# Mutations in an antibody Fv against a Paenibacillus AraC/XylS-type domain

The antibody Fv covered a surface formed by a helix, the short loop after it and the acidic face of the next helix. This surface belonged to an HTH araC/xylS-type domain-containing protein from Paenibacillus. All structures and binding effects described here were computed, and none was tested by experiment.

Target sequence: MTANHLSYVFKTQLGVTIHNYLKHVRIEQAKLRIFQGSQNLTEIAEDVGFSSIHLFSRTFKANVGVMPSKFAAIDSTSINK

Starting Fv: VH: QVQLVQSGAEVKKPGSSVKVSCKASGYSILYYLMHWVRQAPGQGLEWIGYIAPKLDVIEYNQKFKDKATITADESTNTAYMELSSLRSEDTAVYYCARSYRGFDYWGQGTLVTVSS VL: DIQMTQSPSTLSASVGDRVTITCSASSSLYHVHWYQQKPGKAPKLLIYTTSNLASGVPARFSGSGSGTEFTLTISSLQPDDFATYYCHQDKSTPYTFGQGTKVEVK

Residues marked VH or VL belong to the antibody and are numbered sequentially along each chain; all others belong to the target. Initially, VH covered Lys31, Leu32 and Phe35, both chains met the Gln36–Ser38 stretch, and VL reached Arg33, Glu43, Glu46 and Asp47. Each mutant was compared with the template, the best design up to that point.

## VH Leu55Lys

VH Leu55, in CDR-H2, rested against Lys31, Leu32 and Phe35. Its replacement by lysine was predicted to be very harmful. The mutant could not be placed reliably on the target, perhaps because a charged side chain suited this largely nonpolar patch poorly.

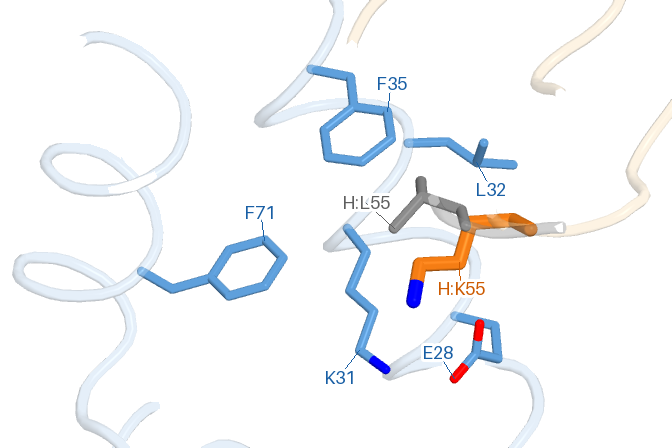
VH Leu55Lys near target Lys31, Leu32 and Phe35, with the old side chain gray, the new one orange and target residues blue. The close-ups each come from a single predicted structure, whose polar contacts are dashed; the description keeps to bonds found in a majority of the models.

## VH Tyr32Gly and VL Asp90Ser

VH Tyr32 (CDR-H1) had no consistent target contact, whereas VL Asp90 (CDR-L3) hydrogen-bonded to Gln36 and Ser38. Together the mutations were predicted to be harmless but brought no gain, and the template was kept. Both new residues only grazed the target. Elsewhere, some packing against Ser38 disappeared, while VH Tyr100 reached Ile79 and VL His31 bonded to Glu43, possibly offsetting the losses.

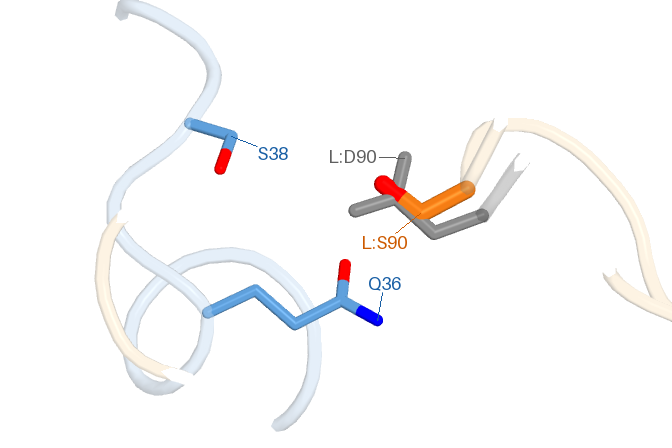
VL Asp90Ser beside target Gln36 and Ser38.

## VH Lys54Leu and VL Asp90Ser

VH Lys54 (CDR-H2) lay against Phe35, and VL Asp90 bonded to Gln36 and Ser38. This pair was predicted to be severely harmful. No dependable binding mode emerged. The earlier tolerance of VL Ser90 cast suspicion on VH Leu54, although neither mutation was tried alone.

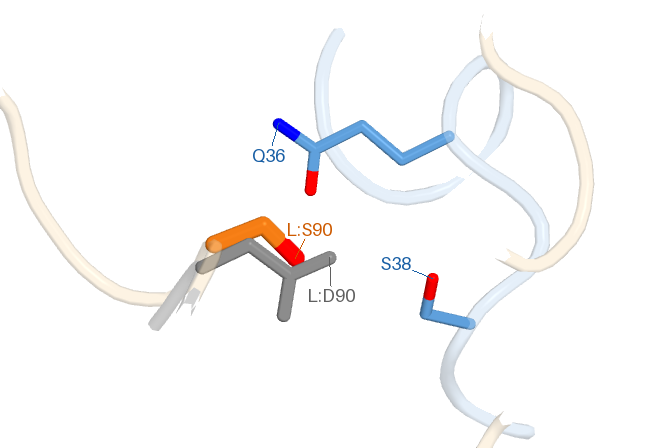
VL Asp90Ser with target Gln36 and Ser38.

## VH Ser99Leu and VH Tyr100Ser

In CDR-H3, VH Ser99 brushed Phe35 and VH Tyr100 covered Gly37. Modeling predicted the double mutation to be very harmful. The complex became uncertain; crowding by leucine or loss of the ring over Gly37 could have been responsible.

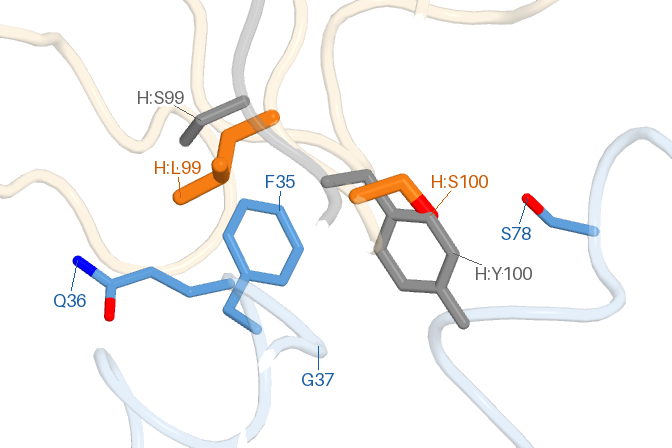
VH Ser99Leu and VH Tyr100Ser near target Phe35, Gln36 and Gly37.

## VH Leu55Ile

Isoleucine replaced the leucine that contacted Lys31, Leu32 and Phe35. The exchange was predicted to be harmful. It left no reliable pose despite preserving size and hydrophobicity, suggesting that branching next to the backbone fitted this site poorly.

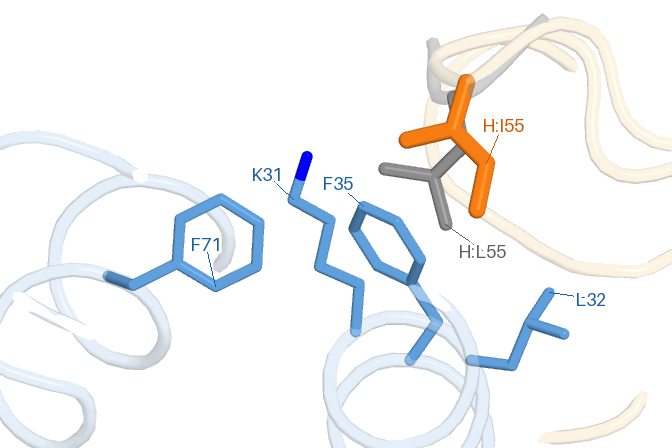
VH Leu55Ile beside target Lys31, Leu32 and Phe35.

## VH Tyr100Phe and VL His31Asn

VH Tyr100 sat on Gly37, and VL His31 (CDR-L1) on Ser38. The combination was predicted to be helpful and became the template. VH Phe100 kept Gly37 and reached Asn80, while VL Asn31 hydrogen-bonded to the Ser38 backbone. VL His33 also bonded to Ser38, and VH Leu33 gained a Leu32 contact as VH Val57 lost one. Better hydrogen bonding to the target loop may have contributed, but the two effects were not separated.

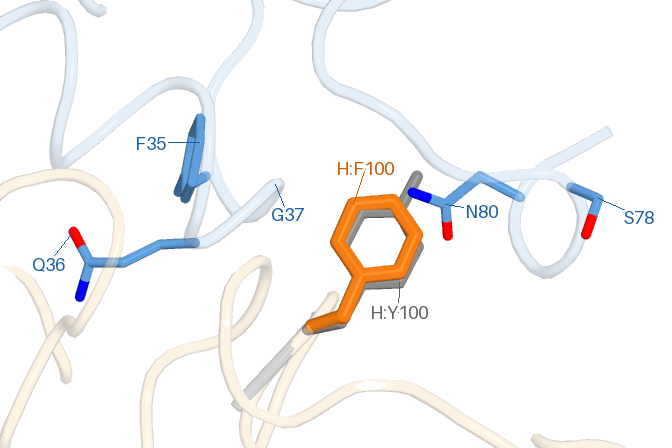
VH Tyr100Phe near target Gly37 and Asn80.

## VL Tyr30His

VL Tyr30 (CDR-L1) touched Gln39, Glu43, Glu46 and Asp47, with a hydrogen bond to Glu46. Histidine was predicted to be helpful here and was carried forward. It contacted Glu43 and Asp47, and the hydrogen bond moved to Asp47. A smaller polar ring may have suited the carboxylates better.

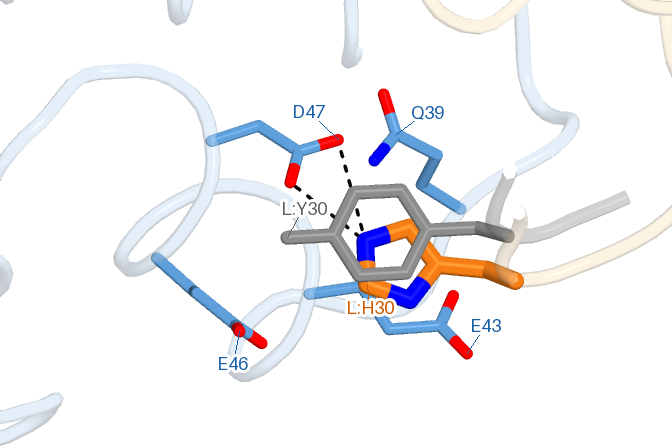
VL Tyr30His facing target Gln39, Glu43, Glu46 and Asp47.

## VH Leu55Asn and VL Thr49Phe

VH Leu55 occupied the patch around Leu32 and Phe35, and VL Thr49 (CDR-L2) adjoined Ser38. The predicted effect was strongly harmful. With no trustworthy pose, lost nonpolar packing and crowding at Ser38 both remained possible causes.

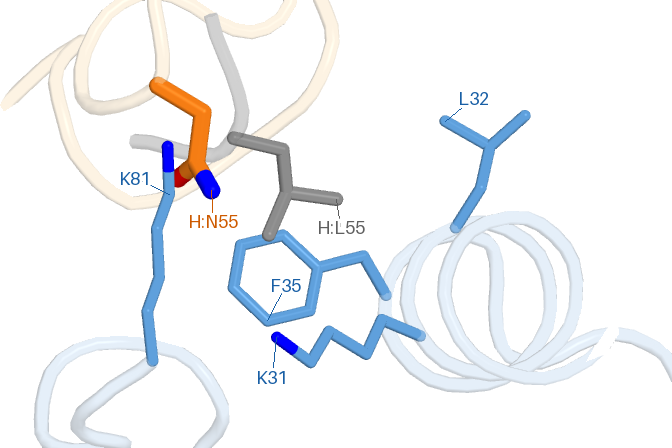
VH Leu55Asn, overlaid on the template's pose, near target Lys31, Leu32 and Phe35.

## VH Leu33Tyr

VH Leu33 (CDR-H1) nestled against Leu32 and Phe35. Tyrosine in its place was predicted to be very harmful. Yet it kept those contacts, reached Gln36 and hydrogen-bonded to the Leu32 backbone. The contacts did not explain the result, although the larger ring may have strained the fit.

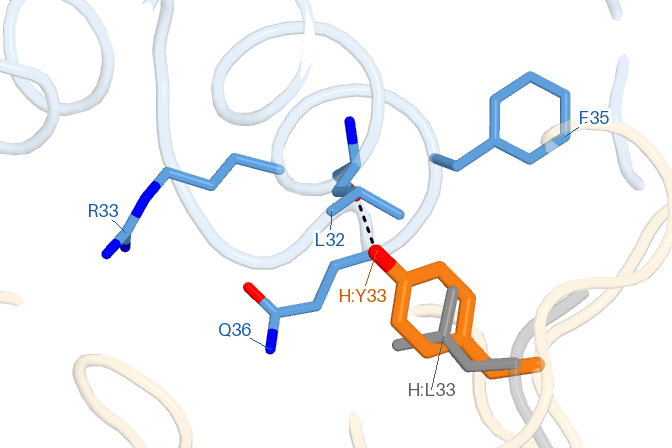
VH Leu33Tyr beside target Leu32, Phe35 and Gln36.

## VL Lys91Asn

VL Lys91 (CDR-L3) lay against Asp47 and bonded through its backbone to Arg33. Shortening it to asparagine was predicted to be harmful. The backbone bond survived but the Asp47 contact did not, suggesting that reach and positive charge mattered here.

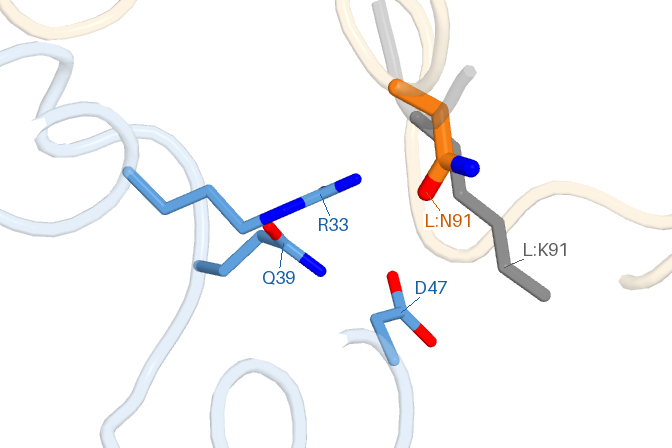
VL Lys91Asn near target Arg33 and Asp47.

## VL His30Lys and VL His33Ser

In CDR-L1, VL His30 touched Glu43 and bonded to Asp47, while VL His33 lightly met Ser38 in this template. Replacing both was predicted to be severely harmful. The model settled on no clear pose. Added positive charge near the acidic helix was apparently not enough, though either mutation could have caused the decline.

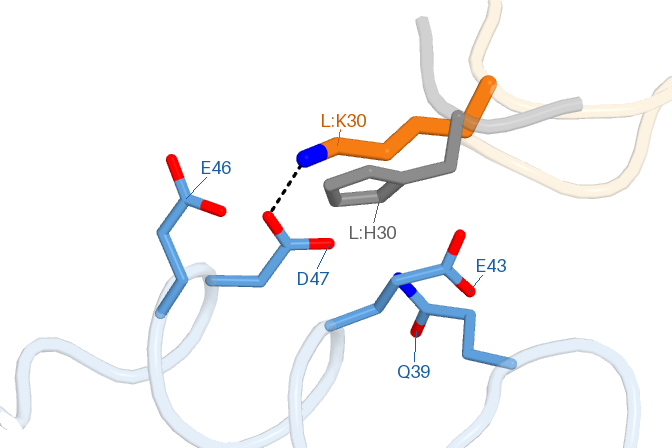
VL His30Lys facing target Glu43, Glu46 and Asp47.

## VH Leu55Tyr and VH Gly102Trp

VH Leu55 contacted Lys31, Leu32 and Phe35, and VH Gly102 (CDR-H3) skimmed Ser38. These mutations were jointly predicted to be very harmful. The Fv could not be positioned with confidence, plausibly because one or both rings lacked room.

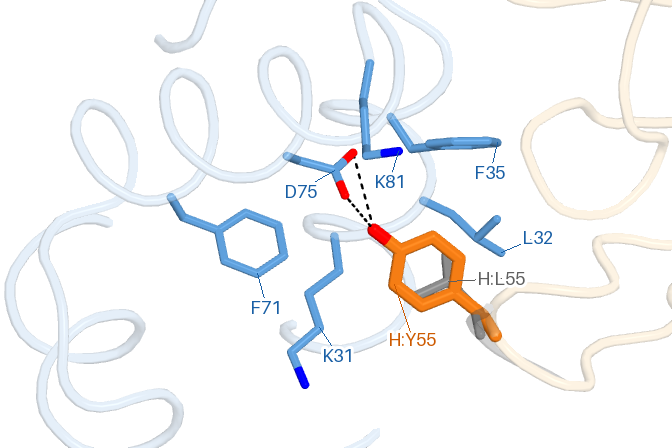
VH Leu55Tyr near target Lys31, Leu32, Phe35 and Phe71.

## VH Tyr31Phe and VH Arg101His

VH Tyr31 (CDR-H1) grazed Phe35 and Ser78. VH Arg101 (CDR-H3) touched Gly37 and shared a backbone-to-backbone hydrogen bond with Gln36. The pair was predicted to be highly harmful. VH Phe31 reached Ile79, and VH His101 retained the arginine's contacts while adding a bond to the Gly37 backbone, so the contacts offered no explanation.

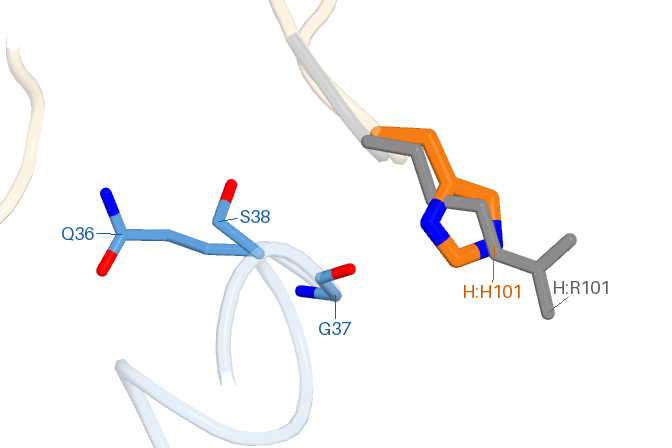
VH Arg101His beside target Gln36, Gly37 and Ser38.

## VL Asp90Trp

Tryptophan replaced the aspartate that bonded to Gln36 and Ser38. The prediction was strongly harmful. No reliable complex was obtained. Because serine had been tolerated in one pairing, bulk seemed a likelier cause than lost hydrogen bonds alone.

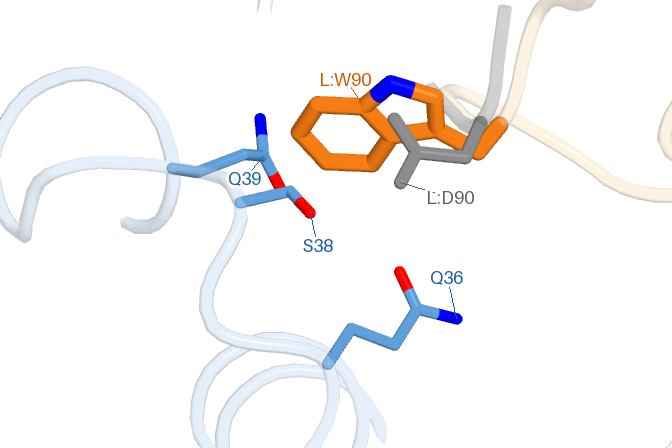
VL Asp90Trp near target Gln36, Ser38 and Gln39.

## VH Leu55Lys in the updated template

VH Leu55, still against Lys31, Leu32 and Phe35, was again changed to lysine. The mutation was predicted to be very harmful in this background too. The lysine made no consistent target contact, and VH Lys54 lost Phe35, suggesting that the leucine helped to anchor CDR-H2.

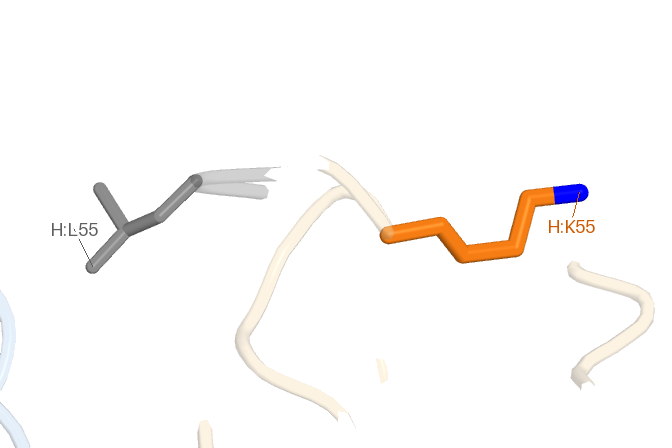
VH Leu55Lys, with the template overlaid on the mutant's pose and no target residue close enough to be drawn.

## VH Gly102Phe

VH Gly102 had only slight contact with Ser38. Phenylalanine there was predicted to be severely harmful. The binding mode became uncertain, as in the mutant carrying tryptophan here. CDR-H3 may have needed glycine's small size or backbone freedom.

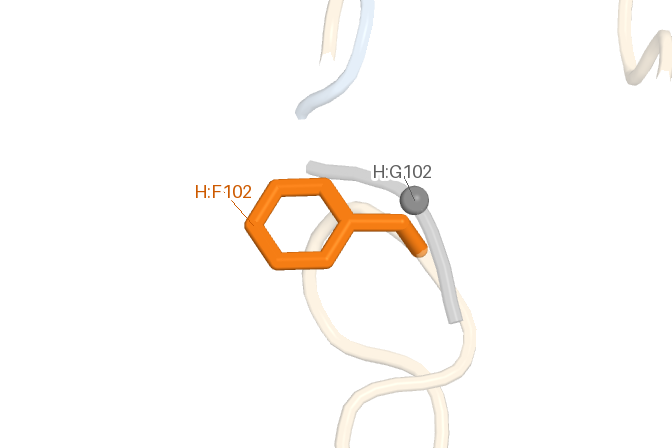
VH Gly102Phe, with no target residue close enough to be drawn.

## VH Ser99Gly and VL Lys91Arg

VH Ser99 brushed Phe35, while VL Lys91 met Asp47 and bonded through its backbone to Arg33. The two mutations were predicted to be helpful and were retained. VL Arg91 kept those contacts and formed salt bridges with Glu46 and Asp47; VH Gly99 lightly touched Phe35 and Gln36. VL Asp90 gained a further bond to Gln36 as VL Tyr95 lost its own. The broad, charged guanidinium group offered a plausible reason, but its effect was not isolated.

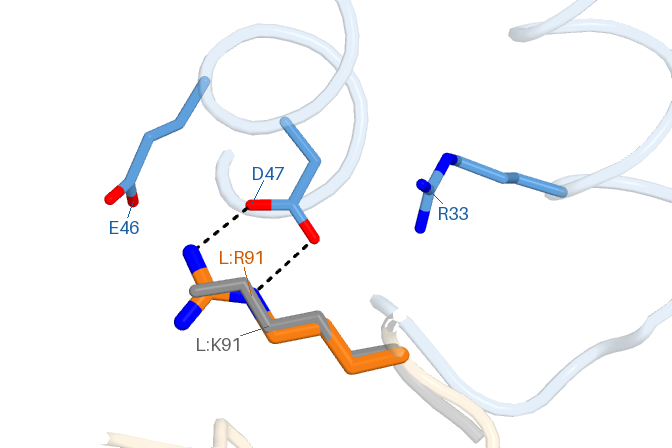
VL Lys91Arg with target Arg33, Glu46 and Asp47.

## The resulting Fv and the target's preferences

The best design carried VH Ser99Gly and Tyr100Phe with VL Tyr30His, His31Asn and Lys91Arg. It was predicted to bind far better than the starting Fv, and its interface was modeled with confidence.

Final Fv: VH: QVQLVQSGAEVKKPGSSVKVSCKASGYSILYYLMHWVRQAPGQGLEWIGYIAPKLDVIEYNQKFKDKATITADESTNTAYMELSSLRSEDTAVYYCARGFRGFDYWGQGTLVTVSS VL: DIQMTQSPSTLSASVGDRVTITCSASSSLHNVHWYQQKPGKAPKLLIYTTSNLASGVPARFSGSGSGTEFTLTISSLQPDDFATYYCHQDRSTPYTFGQGTKVEVK

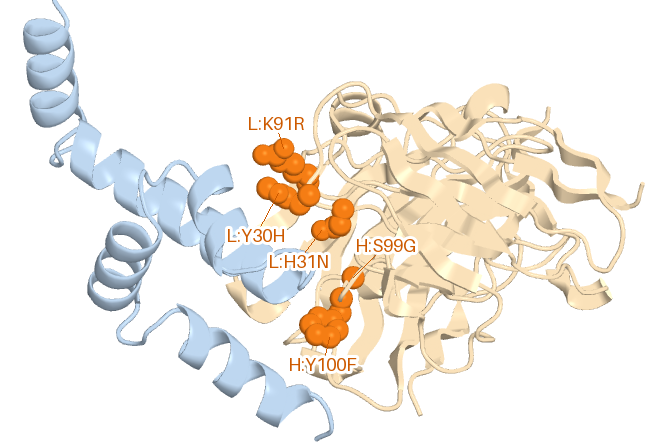
The final complex, with the target pale blue, the Fv pale orange and side chains differing from the start shown as orange spheres.

At the patch around Leu32 and Phe35, the predictions favored leucine at VH 33 and VH 55, with VH Lys54 retained alongside. Along Gln36–Ser38, they favored a design with VH Phe100 over Gly37, the backbone bond from VH Arg101, and compact hydrogen-bonding side chains at VL Asn31, VL His33 and VL Asp90. At the acidic helix, they favored histidine at VL 30 and a long, positive side chain at VL 91, arginine in the best design.

The predictions argued against replacing VH Leu55, even with isoleucine, against shortening VL 91, and against large aromatic rings at VH 33, VH 102 and VL 90. Additional contacts alone did not reliably improve predicted binding.